Computed Side-Chain Replacements in an Antibody Fv against a Delftia XRE Family Transcriptional Regulator

The target is an XRE family transcriptional regulator from Delftia, possibly a single domain of it: MNPFKLFFCELDRRGRAEFAERCGTTPGLLSKLVYGGGKVELGLADVMVALGGGRFSLDALPLTERARFQNEARSIGHGRCA
The starting binder is an antibody Fv, heavy chain (HC) and light chain (LC): VH: EVKLEESGGGLVQPGGSMKLSCATSGFTFSDYYMDWVRQSPEKGLEWVAEILHKSDGYATYYAESVKGRFTISRDDSKRRVYLQMNTLRAEDTGIYYCTGEDDKHDAPVYWGQGTLVTVSA VL: DVVMTQTPLSLPVSLGNQASISCRSSQSLLRSNGNTFLHWYLQKPGQSPKLLIYKVSNLFSGVPDRFSGSGSGTDFTLKISRVEAEDLGVYFCSQDSHGPPTFGSGTKLEIK

Here is the predicted structure of the unmutated complex.
């Protein structure tokens, strides 16, 4: 089971609305990420992971092609600056 | 004038099927969550099902007692909500209300007058 | 599921007197963002329930100000300062802080 889908499905309606609000998005966008063909940009994906309390990681999210490329690029360069 | 009007109730045998409809007018239907709530002497008011609006993905939720047997749906162009009820049981007997919840109140602000469903041999 | 317990189940009252109805939940209805989704309804004979108070203490449009709601956590109260004949019927509390939404069993307000 996809960890983000599991996290989302365990939330009730109120929990989904509250999570969306904290992330700066909408319940509709979150539903599209779970059930539809929705994709998420890296900035929002990072916020979702940070607020998800360790329940899912970035690799559980349907990233846009741009977000996937940006994520790969930052992993290669992660050791360059302190 | 806000109006919610349920229809489709009646007498049905156990194991049978029935489809309820709720026609709405007088409010912006596409902005509302829609629910079915039933009332019986034995169990009082019981929430049955909910369907969210389009911006929340039309997500659906069901009471455990009806999950797998009932299906809620909506048609925003017709401003209607439906409840398909399959494999009906005696305990499904009751008056079925359609309700509307808005974001301003976060509560069911509109209730229909109800349609009676009787499940009896 | 959250159990909603109403007391009393029947409340005989003289017109013009105060009425007070209690609703208790089996767990706190306070959510982490500060919201409490506790509502009150009146069902008059032969009618569907109608919303009176939403989110503990907010009067719904058209509801007279002799109605008030209060409480927090697990304990909630509906008060009617001077009961009128149009107030007679069955009062329900409900919660939607935790899925599934659940209702109290009702309090019948009737003439003494």
């Amino acid at each position: 089971m996809n960890p983000f889908k599991l996290f989302f499905c365990e939330l009730d309606r109120r929990g989904r609305a509250e999570f969306a609000e904290r992330c700066g998005t909408t319940p509709g966008l979150l539903s599209k990420l779970v059930y539809g063909g929705g994709k998420v940009e890296l900035g929002l994906a990072d916020v979702m992971v940070a607020l998800g309390g360790g329940r899912f990681s970035l690799d559980a999210l349907p990233l846009t092609e741009r977000a996937r490329f940006q994520n790969e690029a930052r992993s290669i360069g992660h050791g360059r600056c302190a | 004038e806000v109006k919610l009007e349920e229809s489709g109730g009646g007498l049905v045998q156990p194991g049978g099927s029935m489809k309820l409809s709720c026609a709405t007018s007088g409010f912006t239907f596409s902005d509302y969550y829609m629910d079915w709530v039933r009332q019986s002497p034995e169990k009082g008011l019981e929430w049955v099902a909910e369907i969210l609006h389009k911006s929340d993905g039309y997500a659906t939720y069901y009471a455990e007692s009806v999950k797998g047997r009932f299906t809620i749906s909506r048609d925003d162009s017709k401003r209607r909500v439906y409840l398909q009820m399959n494999t009906l049981r005696a305990e499904d007997t009751g008056i079925y209300y359609c309700t509307g919840e808005d974001d301003k109140h976060d509560a069911p602000v509109y209730w229909g007058q109800g349609t009676l469903v009787t499940v009896s041999a | 599921d959250v159990v909603m317990t109403q007391t009393p189940l029947s409340l005989p009252v003289s017109l013009g007197n105060q009425a007070s109805i209690s609703c208790r939940s089996s767990q706190s209805l306070l959510r982490s963002n500060g919201n409490t989704f506790l509502h009150w309804y009146l069902q008059k004979p032969g009618q569907s329930p109608k919303l009176l108070i939403y989110k503990v203490s907010n009067l719904f449009s058209g509801v007279p100000d002799r109605f008030s709601g209060s409480g927090s956590g697990t304990d909630f109260t509906l008060k009617i300062s001077r009961v009128e004949a149009e107030d007679l019927g069955v009062y329900f509390c409900s919660q939607d802080s935790h899925g599934p939404p659940t209702f109290g069993s009702g309090t019948k307000l009737e003439i003494k």

Every structure and every binding effect described here is computed; nothing has been measured. Numbering runs sequentially along each chain as shown, and residues without an HC or LC prefix belong to the target.

The modelled site is mostly helical and strongly charged. Arg13 and Arg14 form a basic patch, facing HC Glu50, HC Glu101, HC Asp106 and LC Asp96. Beside it lies an acidic stretch, Asp12, Glu18 and Glu21, with Arg22 close by, which the first light-chain loop covers. A third region, from Pro27 to Gly36, offers small residues together with Lys32 and Tyr35, and faces the second heavy-chain loop.

Candidate 1. Per the model, the joint replacement HC Asp56→Glu, HC Gly57→Tyr and LC Ser32→Glu probably enhances recognition of the target by a large margin, and it becomes the current lead. HC Asp56 rests on Pro27, with a side-chain hydrogen bond to the backbone of Gly28 and a backbone hydrogen bond to Ser31; Glu56 keeps only the Pro27 contact. HC Gly57 grazes Ser31, whereas Tyr57 covers Ser31, Lys32, Tyr35 and Gly36. LC Glu32 touches Glu18 and Arg22 only lightly. The new aromatic surface at HC 57 plausibly outweighs the lost hydrogen bonds, though the three replacements are not separated.

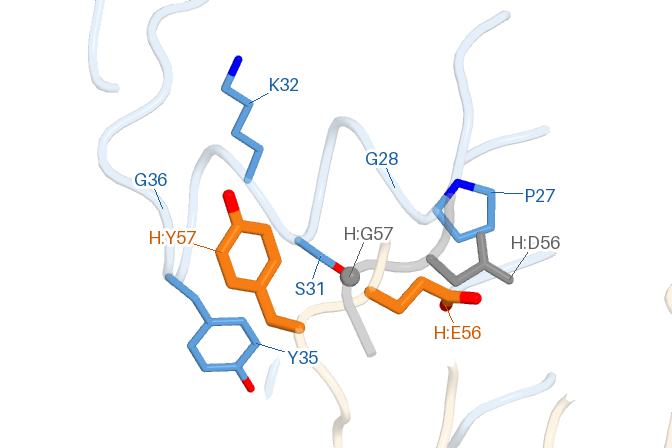
Close-up of HC Asp56→Glu and HC Gly57→Tyr near Pro27, Gly28, Ser31, Lys32, Tyr35 and Gly36, with the old side chains gray, the new ones orange and the target's residues blue. In every panel, a dashed line is a polar contact in that particular model; the description keeps to bonds found in a majority of the models.

Candidate 2. HC Tyr33→Leu with LC Asp96→Gln is worth a look, because it is predicted to impair binding to the target severely; the lead stays. HC Tyr33 lies against Arg13, and Leu33 scarcely reaches it. LC Asp96 forms salt bridges with Arg13 and Arg14; Gln96 keeps hydrogen bonds to Arg14 but has no charge to offer. Losing an aromatic ring and a negative charge beside two arginines probably contributes, in shares that remain unknown.

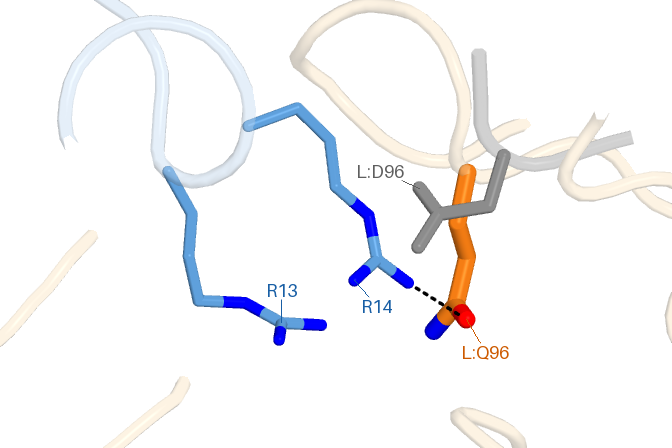
Close-up of LC Asp96→Gln near Arg13 and Arg14.

Candidate 3. Entry — HC Ser55→Asp with LC Arg31→Asn, binder against the target: a predicted improvement on the current lead, which it replaces. HC residue 55 only skims Gly28 and Ser31 in either form. LC Arg31 forms salt bridges with Asp12 and Glu18; Asn31 gives these up for a hydrogen bond to Glu18. Nearby, LC Asn33 gains contacts with Glu21 and Arg22 and a side-chain hydrogen bond to the backbone of Glu18, while HC Glu101 and HC Asp106 lose contacts with Arg14. The smaller Asn31 may let its neighbour settle closer, but the mixed contacts do not settle the matter.

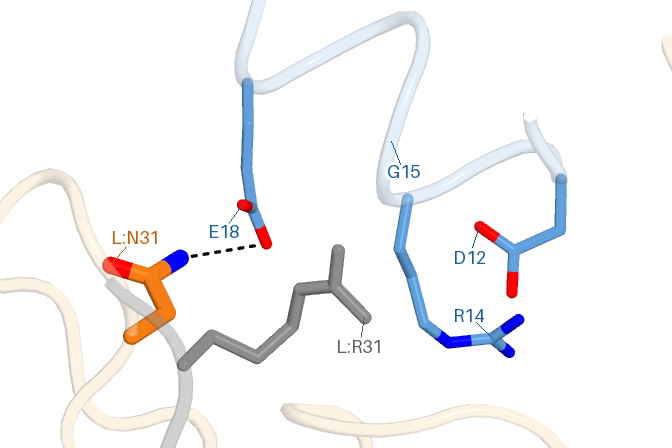
Close-up of LC Arg31→Asn near Asp12, Arg14, Gly15 and Glu18.

Candidate 4. Per the model, LC Asn31→His with LC Asn35→Val probably impairs recognition of the target, and heavily; the lead is kept. In the lead, LC Asn31 hydrogen-bonds to Glu18 and LC Asn35 to Glu21. The variant has no reliably modelled placement, so its new contacts cannot be read. Valine cannot hydrogen-bond through its side chain, a likely handicap beside Glu21, but the effect of His31 is not isolated.

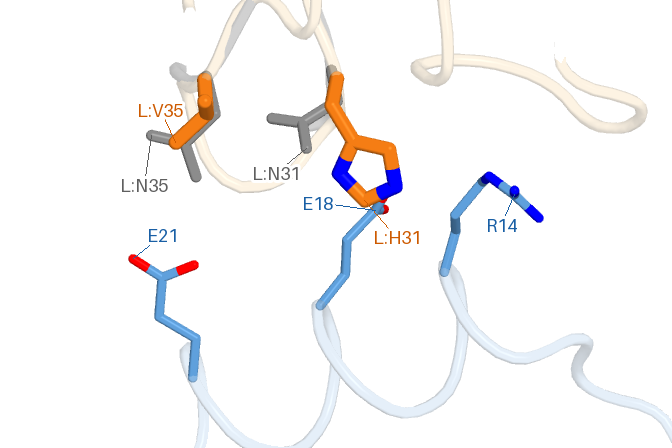
Close-up of LC Asn31→His and LC Asn35→Val, laid onto the earlier design's pose, near Arg14, Glu18 and Glu21.

Candidate 5. The triple replacement HC Leu52→Asn, HC Asp55→Glu and LC Asp96→Thr is worth examining, because it is expected to weaken binding to the target greatly; the lead stands. HC Leu52 sits against Arg13, HC Asp55 makes slight contact with Gly28 and Ser31, and LC Asp96 pairs with both arginines. No dependable arrangement is predicted for the variant. Thr96, like Gln96 before it, lacks the negative charge that suits Arg13 and Arg14, which may be part of the cause.

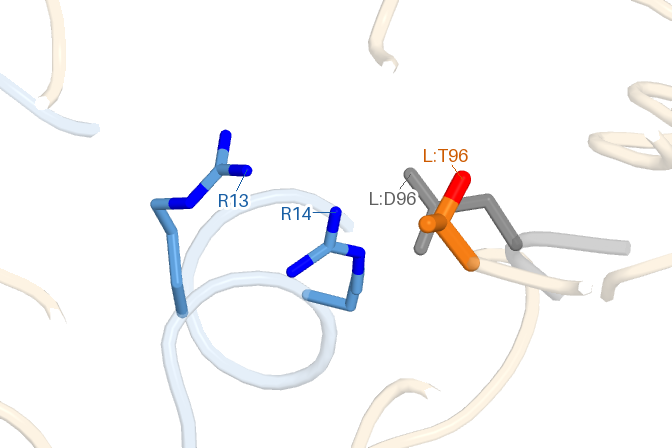
Close-up of LC Asp96→Thr near Arg13 and Arg14.

Candidate 6. Entry — HC Tyr33→Leu with LC Asn33→His, binder against the target: a large predicted regression from the current lead, which remains. HC Tyr33 again supplies the contact with Arg13. LC Asn33 touches Glu18, Glu21 and Arg22, and hydrogen-bonds to Glu21 and to the backbone of Glu18. The variant's position is too uncertain to show what replaces these contacts. The loss of the aromatic ring at HC 33 recurs from Candidate 2, again in company, so neither replacement can be blamed alone.

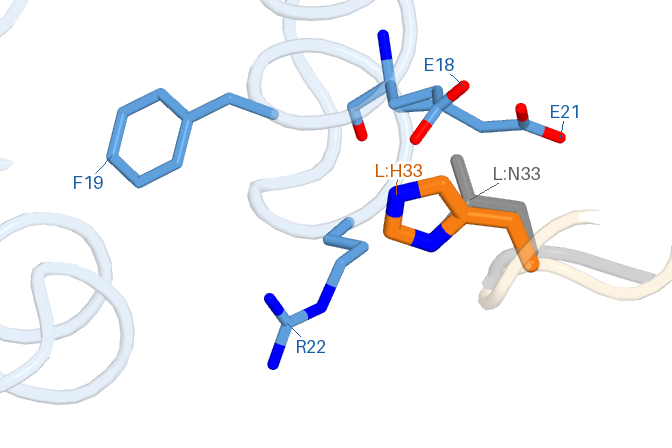
Close-up of LC Asn33→His, laid onto the earlier design's pose, near Glu18, Phe19, Glu21 and Arg22.

Candidate 7. Per the model, HC Asp55→Pro, HC Tyr57→Phe and LC Pro101→Leu together probably leave recognition of the target about where it was, and the lead is not replaced. HC Pro55 skims Gly28 and Ser31 just as Asp55 does. HC Phe57 keeps all four of Tyr57's contacts, Ser31, Lys32, Tyr35 and Gly36. LC Leu101 touches Arg14 less than Pro101 does, while LC Glu32 gains a salt bridge with Arg22. The aromatic ring, more than the hydroxyl, seems to carry HC 57 here, although opposing effects could cancel.

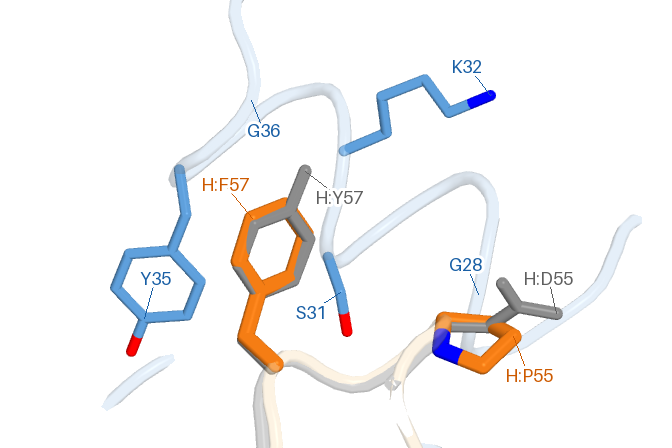
Close-up of HC Tyr57→Phe and HC Asp55→Pro near Gly28, Ser31, Lys32, Tyr35 and Gly36.

Candidate 8. HC Tyr33→Ile, HC Glu50→Phe and LC Gly99→Asp merit attention as a set, because they are predicted to impair binding to the target severely; the lead holds. HC Ile33 hardly reaches Arg13. HC Phe50 still touches Arg13 but loses Glu50's salt bridge. LC Asp99 moves into firm contact with Asp12, placing two negative charges close together. Lost attraction at Arg13 and new repulsion at Asp12 both fit the result, without being separable.

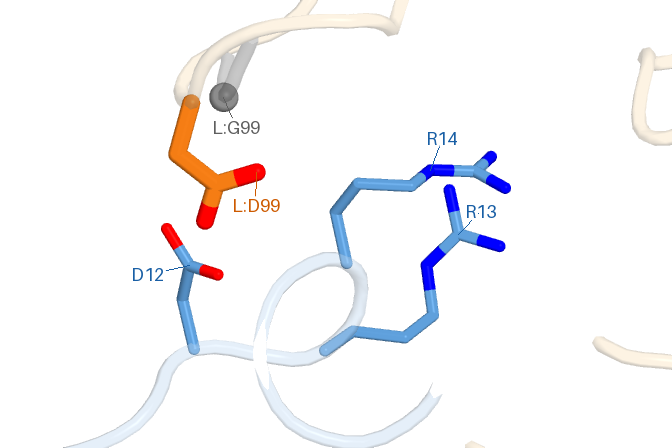
Close-up of LC Gly99→Asp near Asp12, Arg13 and Arg14.

Candidate 9. Entry — HC Tyr57→His with LC Pro101→Thr, binder against the target: a large predicted step back from the current lead, which is retained. HC His57 hydrogen-bonds to Ser31 and still covers Ser31, Lys32 and Tyr35, but leaves Gly36. LC Thr101 loses Pro101's contact with Arg14. Elsewhere, HC Glu101 and HC Asp106 gain salt bridges with Arg14, and HC Tyr61 gains contact with Arg16. These contacts do not explain so large a drop.

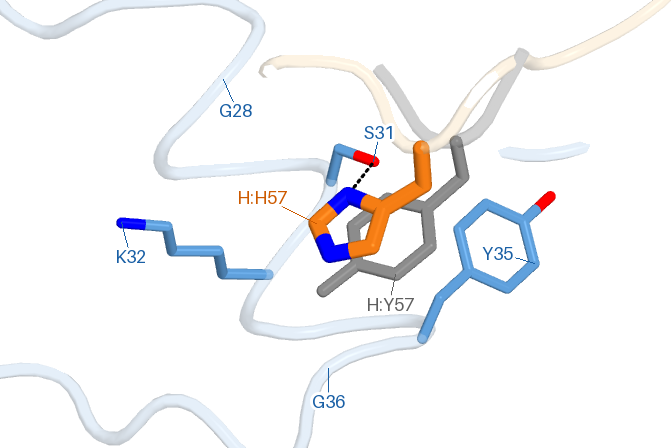
Close-up of HC Tyr57→His near Gly28, Ser31, Lys32, Tyr35 and Gly36.

Candidate 10. Per the model, HC Tyr57→Asn with LC Asp96→Trp probably impairs recognition of the target by a wide margin; the lead is unchanged. HC Tyr57 covers the Ser31 to Gly36 surface, and LC Asp96 pairs with Arg13 and Arg14. The variant cannot be placed with confidence. Asparagine is smaller and not aromatic, and tryptophan is uncharged, so each probably suits its surroundings less well.

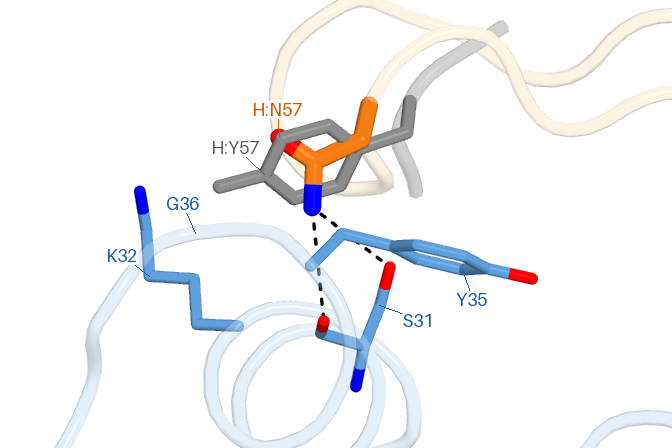
Close-up of HC Tyr57→Asn near Ser31, Lys32, Tyr35 and Gly36.

Candidate 11. LC Asn31→Asp with LC Asn33→Gly is instructive, because it is modelled to weaken binding to the target greatly; the lead stays in place. LC Asn31 hydrogen-bonds to Glu18, and LC Asn33 reaches Glu18, Glu21 and Arg22. The variant has no trustworthy pose. Asp31 would bring a negative charge towards an acidic stretch, and Gly33 has no side chain with which to make Asn33's contacts; either could contribute.

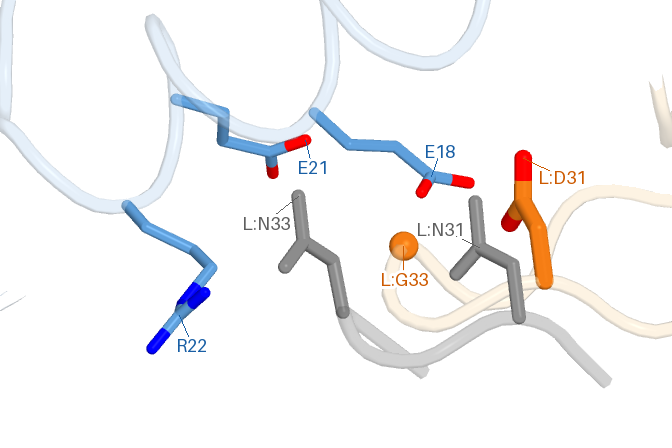
Close-up of LC Asn33→Gly and LC Asn31→Asp near Glu18, Glu21 and Arg22.

Candidate 12. Entry — HC His53→Leu with LC Asn35→Lys, binder against the target: a predicted improvement on the current lead, which it succeeds. HC residue 53 has no lasting contact with the target in either form. LC Asn35 hydrogen-bonds to Glu21, whereas Lys35 forms salt bridges with both Glu18 and Glu21. HC Glu101 also regains its salt bridge with Arg14, while LC Asn33 loses its hydrogen bond to Glu21. A positive charge between two glutamates is the likeliest source of the gain, though Leu53 is not tested apart.

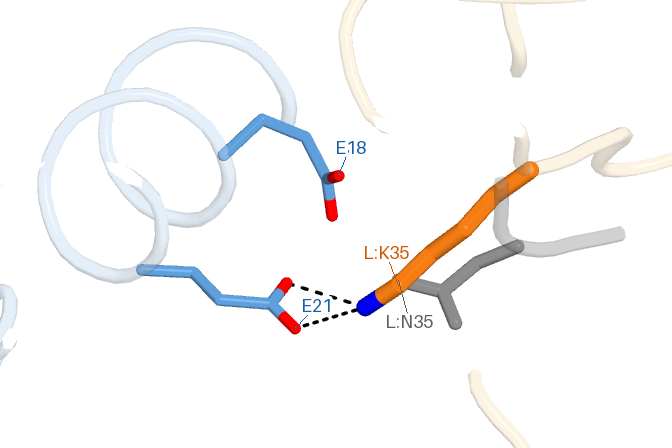
Close-up of LC Asn35→Lys near Glu18 and Glu21.

Candidate 13. Per the model, HC Glu56→Gln, HC Tyr57→Phe and HC Ala59→Ile together probably impair recognition of the target, plainly but not drastically; the lead remains. HC Gln56 keeps the contact with Pro27, and Phe57 keeps Tyr57's four contacts. HC Ile59 moves from a slight touch on Arg16 to firm contact with Tyr35. HC Tyr61 loses its side-chain hydrogen bond to the backbone of Leu11. That loss may matter, but the contacts do not show which replacement is responsible.

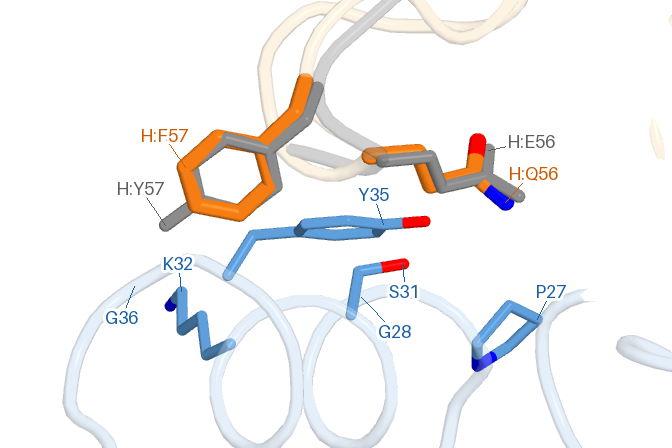
Close-up of HC Tyr57→Phe and HC Glu56→Gln near Pro27, Gly28, Ser31, Lys32, Tyr35 and Gly36.

Candidate 14. HC Glu56→Asp with HC Asp106→Leu deserves notice, because it is predicted to impair binding to the target severely; the lead is kept. HC Asp56 makes only light contact with Pro27, Gly28 and Ser31. HC Asp106 holds Arg14 through a salt bridge and a backbone hydrogen bond, and Leu106 has no stable contact with the target. Losing a negative charge opposite Arg14 is a plausible main cause, but the shorter Asp56 may add to it.

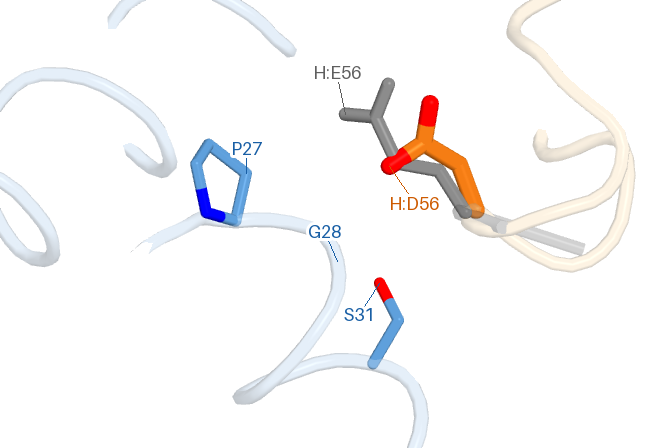
Close-up of HC Glu56→Asp near Pro27, Gly28 and Ser31.

Candidate 15. Entry — HC Tyr33→Gln, HC Glu101→Gln and LC Asn33→Gln, binder against the target: a large predicted regression from the current lead, which stands. HC Tyr33 lies on Arg13, HC Glu101 forms salt bridges with Arg13 and Arg14, and LC Asn33 hydrogen-bonds to Glu18 and Arg22. No settled pose emerges for the variant. Gln101 cannot supply the lost charge, and Gln33 on the heavy chain is not aromatic; the longer LC Gln33 may also fit less well.

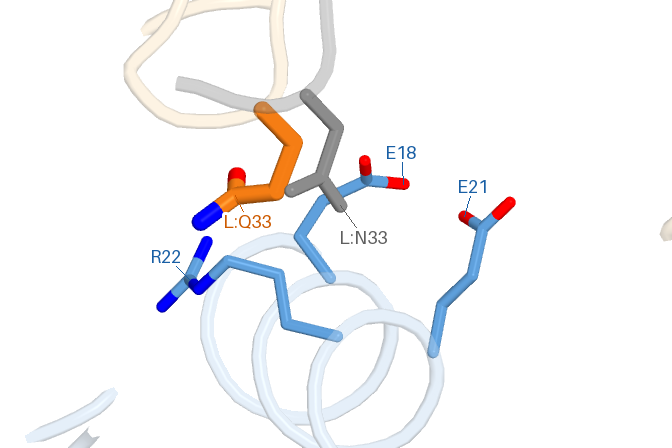
Close-up of LC Asn33→Gln, laid onto the earlier design's pose, near Glu18, Glu21 and Arg22.

The best design overall is therefore Candidate 12, which carries the replacements of Candidates 1, 3 and 12 and is predicted to bind far better than the starting Fv: VH: EVKLEESGGGLVQPGGSMKLSCATSGFTFSDYYMDWVRQSPEKGLEWVAEILLKDEYYATYYAESVKGRFTISRDDSKRRVYLQMNTLRAEDTGIYYCTGEDDKHDAPVYWGQGTLVTVSA VL: DVVMTQTPLSLPVSLGNQASISCRSSQSLLNENGKTFLHWYLQKPGQSPKLLIYKVSNLFSGVPDRFSGSGSGTDFTLKISRVEAEDLGVYFCSQDSHGPPTFGSGTKLEIK

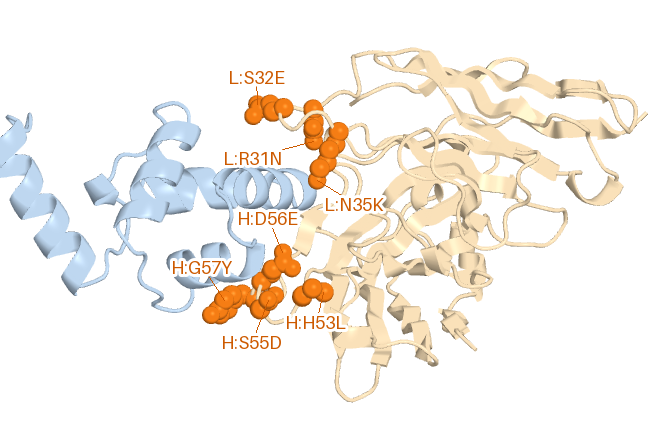
The whole final complex, with the target pale blue, the binder pale orange and the side chains that differ from the start shown as orange spheres.

Taken together, the predictions favor a binder that matches the target's charges region by region. Opposite Arg13 and Arg14, they favor acids at HC 50, 101 and 106 and at LC 96. Every uncharged replacement tried there falls in a much weaker candidate, though always alongside other changes. HC 33 favors tyrosine against Arg13; leucine, isoleucine and glutamine all accompany large losses.

Against Glu18 and Glu21, the predictions favor lysine at LC 35 and asparagine at LC 31 and 33. Histidine or aspartate at LC 31, and histidine, glycine or glutamine at LC 33, appear only in much weaker candidates. Added acid facing this stretch, or at LC 99 beside Asp12, is best avoided.

Over Ser31 to Gly36, HC 57 wants a large aromatic side chain. Tyrosine is the safest choice; phenylalanine keeps its contacts but comes with one neutral and one weaker result, while histidine and asparagine accompany large losses. At HC 56, glutamate against Pro27 is favored over aspartate or glutamine, with less certainty, because no candidate tests that position alone.